Tuning an antibody Fv against a VAMP7-like protein

The target is a vesicle-associated membrane protein 7-like protein from a bony vertebrate, possibly a single domain of it. The binder is an antibody Fv. All structures here are predictions, and binding is judged from their computed interfaces, not from experiment.

Target sequence: MAILFAVVARSCTILAKHAWCGGNFLEVTEQILAKIPSENNKLTYSHGSYLFHYICHDRIIYLCITDDDFERSRAFSFLGEVKKRFQTTYGSRAQTALPYAMKSEFPSTLMAQM

Starting design: VH: QVQLVQSGAEVKKPGSSVKVSCKASGGIFQLFRPSWVRQAPGQGLEWMGWIDLLAGKTNYAQKFQGRVIITADESSNTAYMELNSLKSEDTAVYYCAKKQLKQPLSEGDERHELNFIWGQGTMVTVSS VL: DIVLTQTPLSLPVSLGDQASISCRSSQSLLDSNGSNNLHWYLQKPGQSPKLLIYKASNRPSGVPDRFSGSGSGTDFTLKISRVEAEDLGVYFCSQERPRYPWTFGAGTKLELK

Binder residues carry HC (heavy chain) or LC (light chain), and residues without a prefix are the target's. Numbering runs sequentially along each chain and follows no antibody scheme.

The heavy chain makes most of the starting interface. In CDR-H1, HC L31 lies against V28, H47, Y50 and F52, and its backbone hydrogen-bonds to that of S49. In CDR-H2, HC L54 rests on F25 and Y50. The long CDR-H3 runs past the strand from T44 to S46 and reaches R72. An acidic target loop supplies salt bridges, with D67 meeting HC R33 and LC R99, and D68 meeting HC K99. The starting design serves as the first lead.

Trial 1. HC L31S/L54W is predicted to bind far worse than the start. The pair cannot be docked with confidence, so there are no new contacts to read. Both leucines had covered the nonpolar patch around Y50, and one becomes small and polar while the other becomes a bulky ring. Either could upset the fit.

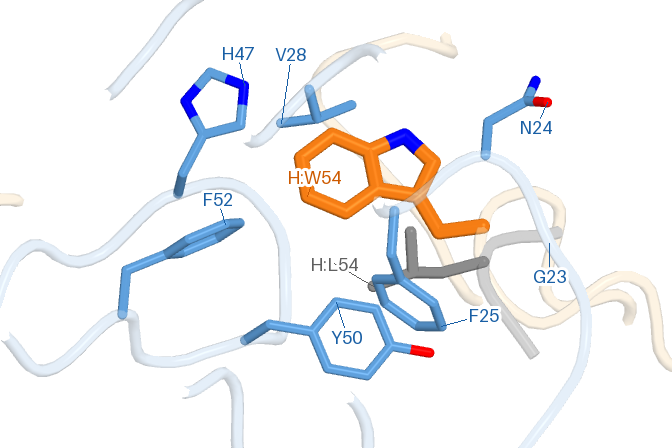
HC L54W beside target F25, V28 and Y50, with the old side chain in gray, the new one in orange and target residues in blue. Throughout, dashed lines are the polar contacts of just the one model drawn; only those that persist from model to model count as bonds in the text.

Trial 2. With HC Q30L and LC R99T, computed binding goes down. HC L30 keeps the glutamine's contact with V28 and adds N24. In CDR-L3, however, the arginine had touched L4 and formed a salt bridge with D67, whereas the short, neutral threonine only grazes D69. The salt bridge from HC E110 to R72 also disappears, and HC D52 ends up near the like-charged D67. Poorer charge pairing is a plausible cause.

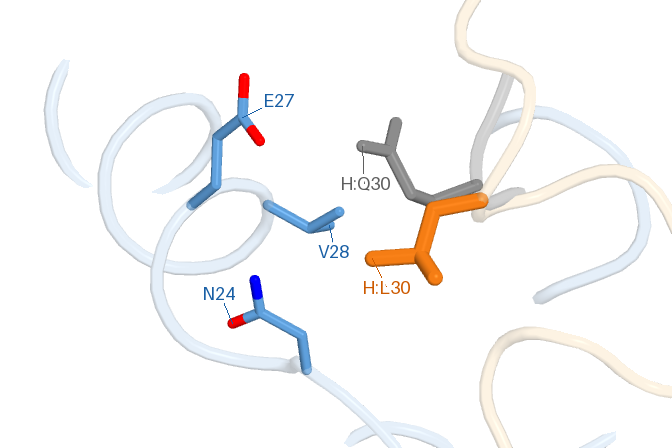
HC Q30L with target N24, E27 and V28.

Trial 3. HC Q30M/L54I underperforms badly in silico. No reliable arrangement of the complex emerges, so contacts cannot explain the result. The original residues met V28, F25 and Y50. Isoleucine branches closer to the backbone than leucine and might sit awkwardly there, but the methionine could also be responsible.

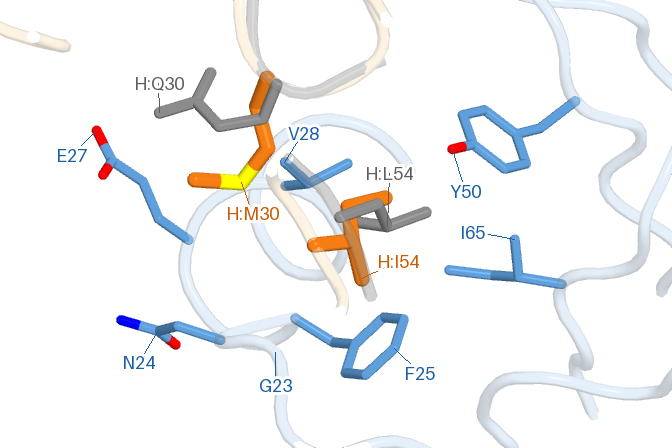
HC Q30M/L54I laid onto the earlier design's pose, near target F25, V28 and Y50.

Trial 4. HC F32M/A55I improves predicted binding and becomes the current lead. HC position 32 has no consistent target contact before or after. HC A55 had touched C21 and made a backbone hydrogen bond with G23, while the larger isoleucine brushes lightly across C21, G22, G23, F25 and Y50. Next door, HC L54 gains a backbone bond to N24. CDR-H2 may be seated better, although the gain is hard to explain fully, since the bridge from HC R33 to D67 and the bond from HC K99 to S49 are lost.

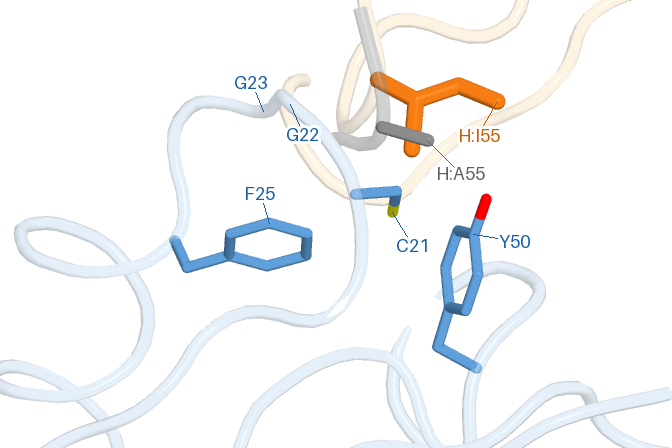
HC A55I with target C21, G22, G23, F25 and Y50.

Trial 5. HC L54I/D109V is inferior to the current lead by the score. The isoleucine keeps the leucine's backbone bond to N24 and its contacts with F25 and Y50, and now also leans on N24. In CDR-H3, HC V109 makes a backbone hydrogen bond to R72, which the aspartate had only skimmed. These contacts do not account for the drop. A subtly poorer fit at HC 54, or the removal of a negative charge near R72, might.

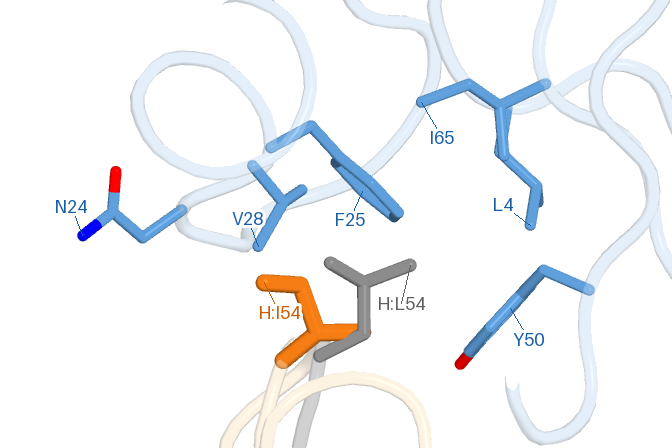
HC L54I with target N24, F25, V28 and Y50.

Trial 6. Computed binding goes up with HC I28M/G56R, and both swaps are carried forward. HC I28 had reached only H47, whereas the longer, flexible methionine extends to Q31 and I32 on the neighbouring helix. HC R56 lies against N24, where glycine offered no lasting contact. New backbone hydrogen bonds also link HC R33 to S49 and HC S106 to R72. Both swaps widen the footprint, so either or both may be helping.

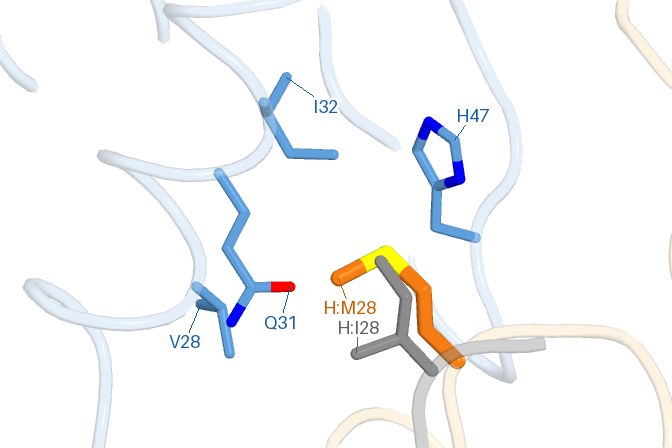
HC I28M with target V28, Q31, I32 and H47.

Trial 7. HC L31R/S106L is predicted to bind much worse. The arginine retains the leucine's contacts with V28, H47 and F52 and the backbone bond to S49, and even adds a hydrogen bond to H47. It also places a charge against a largely nonpolar patch, which may cost more than that bond repays. In CDR-H3, HC L106 loses the serine's backbone bond to R72 and finds no other partner.

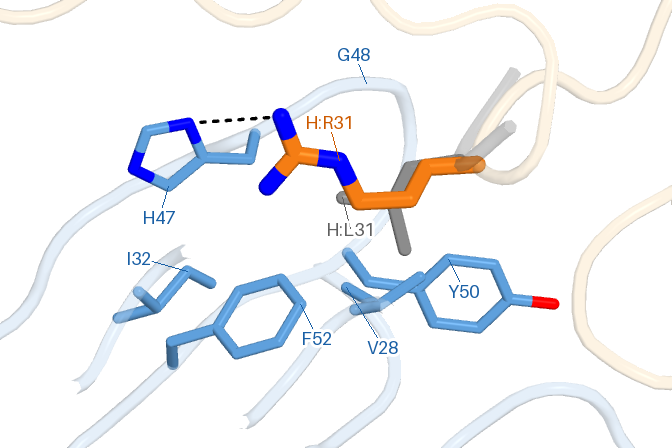
HC L31R with target V28, H47, Y50 and F52.

Trial 8. Predicted binding is reduced by HC L101R/E107Y. In CDR-H3, HC L101 had nestled against S46, L51 and D68. The arginine forms a salt bridge with D68 but lets go of L51. HC Y107 exchanges the glutamate's salt bridge to K42 for side-chain contact with K42 and F76. Meanwhile, HC L31 and HC R33 both lose their backbone bonds to S49, which suggests that CDR-H1 has been nudged out of place.

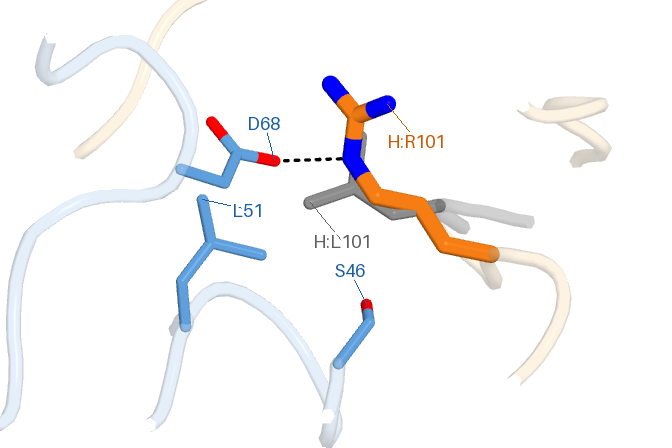
HC L101R with target S46, L51 and D68.

Trial 9. HC L101R with LC S32N underperforms the current lead in silico. The CDR-L1 swap changes little, since serine and asparagine both just skim M1. Again the arginine bridges to D68 and leaves L51, and again HC R33 loses its bond to S49. The repeated pattern points toward HC L101R. D68 already has HC K99 as a partner, so another positive charge may be worth less than the nonpolar contact it replaces.

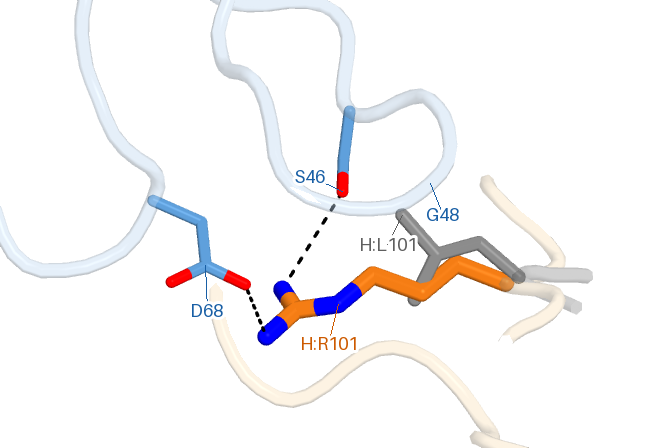
HC L101R with target S46, G48 and D68, with the old binder laid onto the new pose.

Trial 10. HC L31A/L105Y is superior by the score and takes over as the current lead. The alanine gives up the leucine's contacts with V28, H47 and F52 but keeps the backbone bond to S49, and HC M28 now reaches V28. In CDR-H3, HC L105 had only glanced off R72, and the tyrosine has no regular partner. A smaller residue at HC 31 may let CDR-H1 settle more comfortably, though the tyrosine could act indirectly. This also suggests that lost bulk at HC 31 is not enough to explain trial 1.

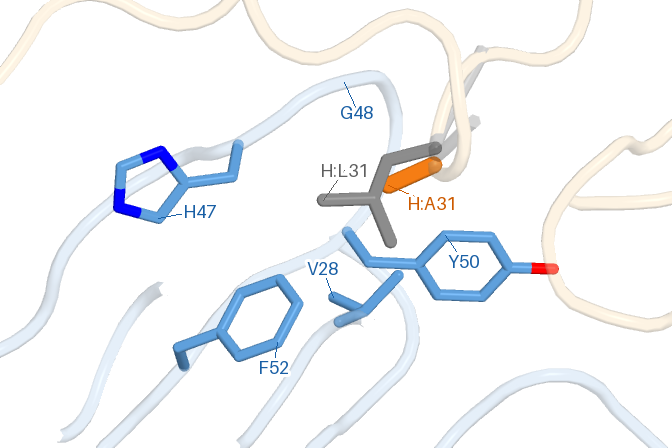
HC L31A with target V28, H47, Y50 and F52.

Trial 11. HC Q103R/E107S leaves predicted binding essentially unchanged, and neither swap is kept. The arginine still lies against Y45 but drops the glutamine's hydrogen bond to the S46 backbone. HC S107 gives up the salt bridge with K42 and makes a backbone bond to R72 instead. Either the lost contacts matter little or the new one offsets them.

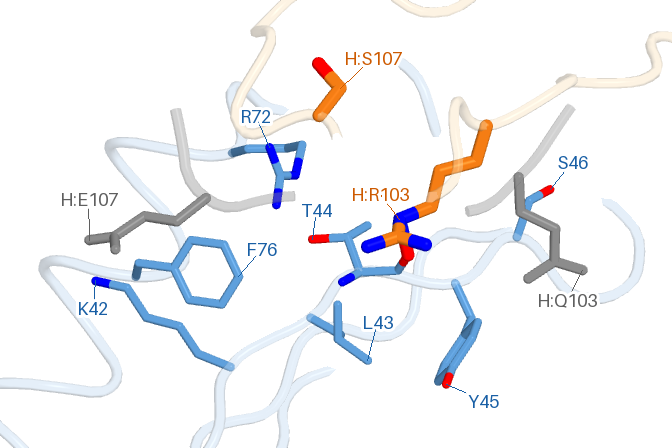
HC Q103R/E107S with target K42, Y45, S46 and R72.

Trial 12. With HC E107G/E110L, computed binding holds about level, so the current lead stays. The K42 bridge goes again, and HC L110 makes none of the glutamate's hydrogen bonds to R72 and S73. The backbones of HC G107 and HC G108 now bond to R72, replacing HC S106. This stretch of CDR-H3 seems able to hold R72 in several ways without either glutamate.

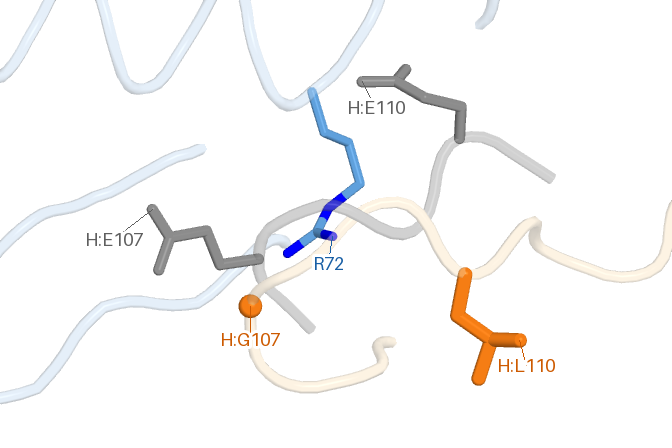
HC E107G/E110L near target R72, with the old binder laid onto the new pose.

Trial 13. HC I55M/K99V is predicted to bind worse. The methionine settles on C21 in place of the isoleucine's light, broad contact, which stretched to F25 and Y50. HC V99 touches S49 but cannot replace the lysine's salt bridge with D68. HC E110 and HC H112 also lose contacts with R72. Leaving D68 without its charged partner is a likely contributor, though the two swaps are not tested separately.

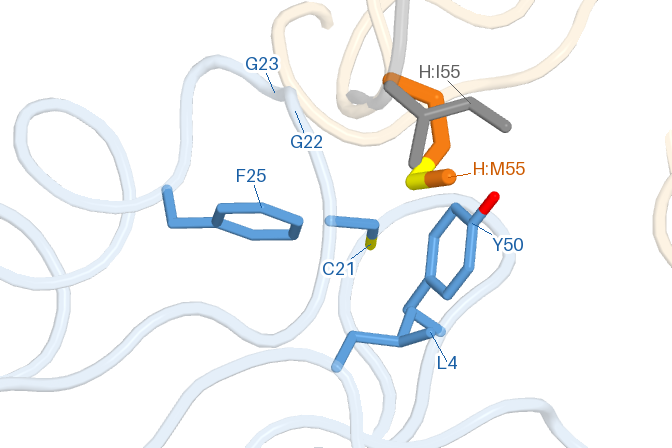
HC I55M with target C21, G23, F25 and Y50.

Trial 14. Computed binding falls steeply with HC L54G/E107M. HC L54 had covered F25, V28 and Y50 and bonded to the N24 backbone. Glycine loses that bond and only brushes the surface. HC M107 forfeits the K42 bridge and finds no partner. Since that bridge was dispensable in trials 11 and 12, uncovering the nonpolar patch is the more likely cause.

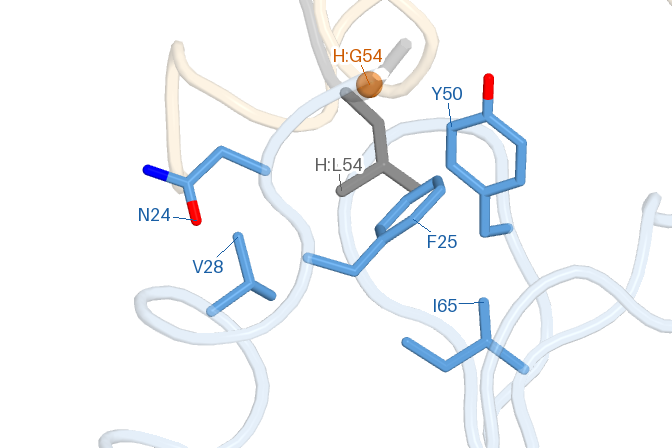
HC L54G with target N24, F25, V28 and Y50.

The best design overall is the lead from trial 10, which carries HC I28M/L31A/F32M/A55I/G56R/L105Y and an unchanged light chain. It is predicted to bind far better than the start, and its interface is modelled with confidence.

Final design: VH: QVQLVQSGAEVKKPGSSVKVSCKASGGMFQAMRPSWVRQAPGQGLEWMGWIDLLIRKTNYAQKFQGRVIITADESSNTAYMELNSLKSEDTAVYYCAKKQLKQPYSEGDERHELNFIWGQGTMVTVSS VL: DIVLTQTPLSLPVSLGDQASISCRSSQSLLDSNGSNNLHWYLQKPGQSPKLLIYKASNRPSGVPDRFSGSGSGTDFTLKISRVEAEDLGVYFCSQERPRYPWTFGAGTKLELK

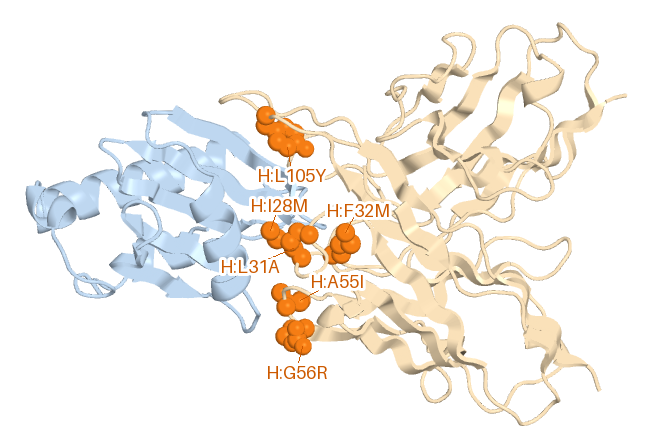
The whole final complex, with the target in pale blue, the binder in pale orange and side chains that differ from the start as orange spheres.

What does this target want from a binder? Because the swaps came in pairs, preferences at single positions are inferences. The predictions favor nonpolar cover for F25, V28 and Y50, with leucine at HC 54, as every variant that replaced it fared worse. They favor a long, flexible side chain at HC 28 that reaches Q31 and I32, and a small nonpolar one at HC 31 that keeps the backbone bond to S49. Isoleucine at HC 55 and arginine at HC 56 appear to suit the loop from C21 to N24.

At the acidic loop, the predictions favor positive charges at HC 99 and LC 99, facing D68 and D67, with leucine at HC 101 against L51. The CDR-H3 residues at HC 103, 107 and 110 look more tolerant. The changes to avoid are reshaping or removing the leucine at HC 54, neutralizing the partners of D67 and D68, and putting arginine at HC 31 or HC 101, even where it offers a new polar bond.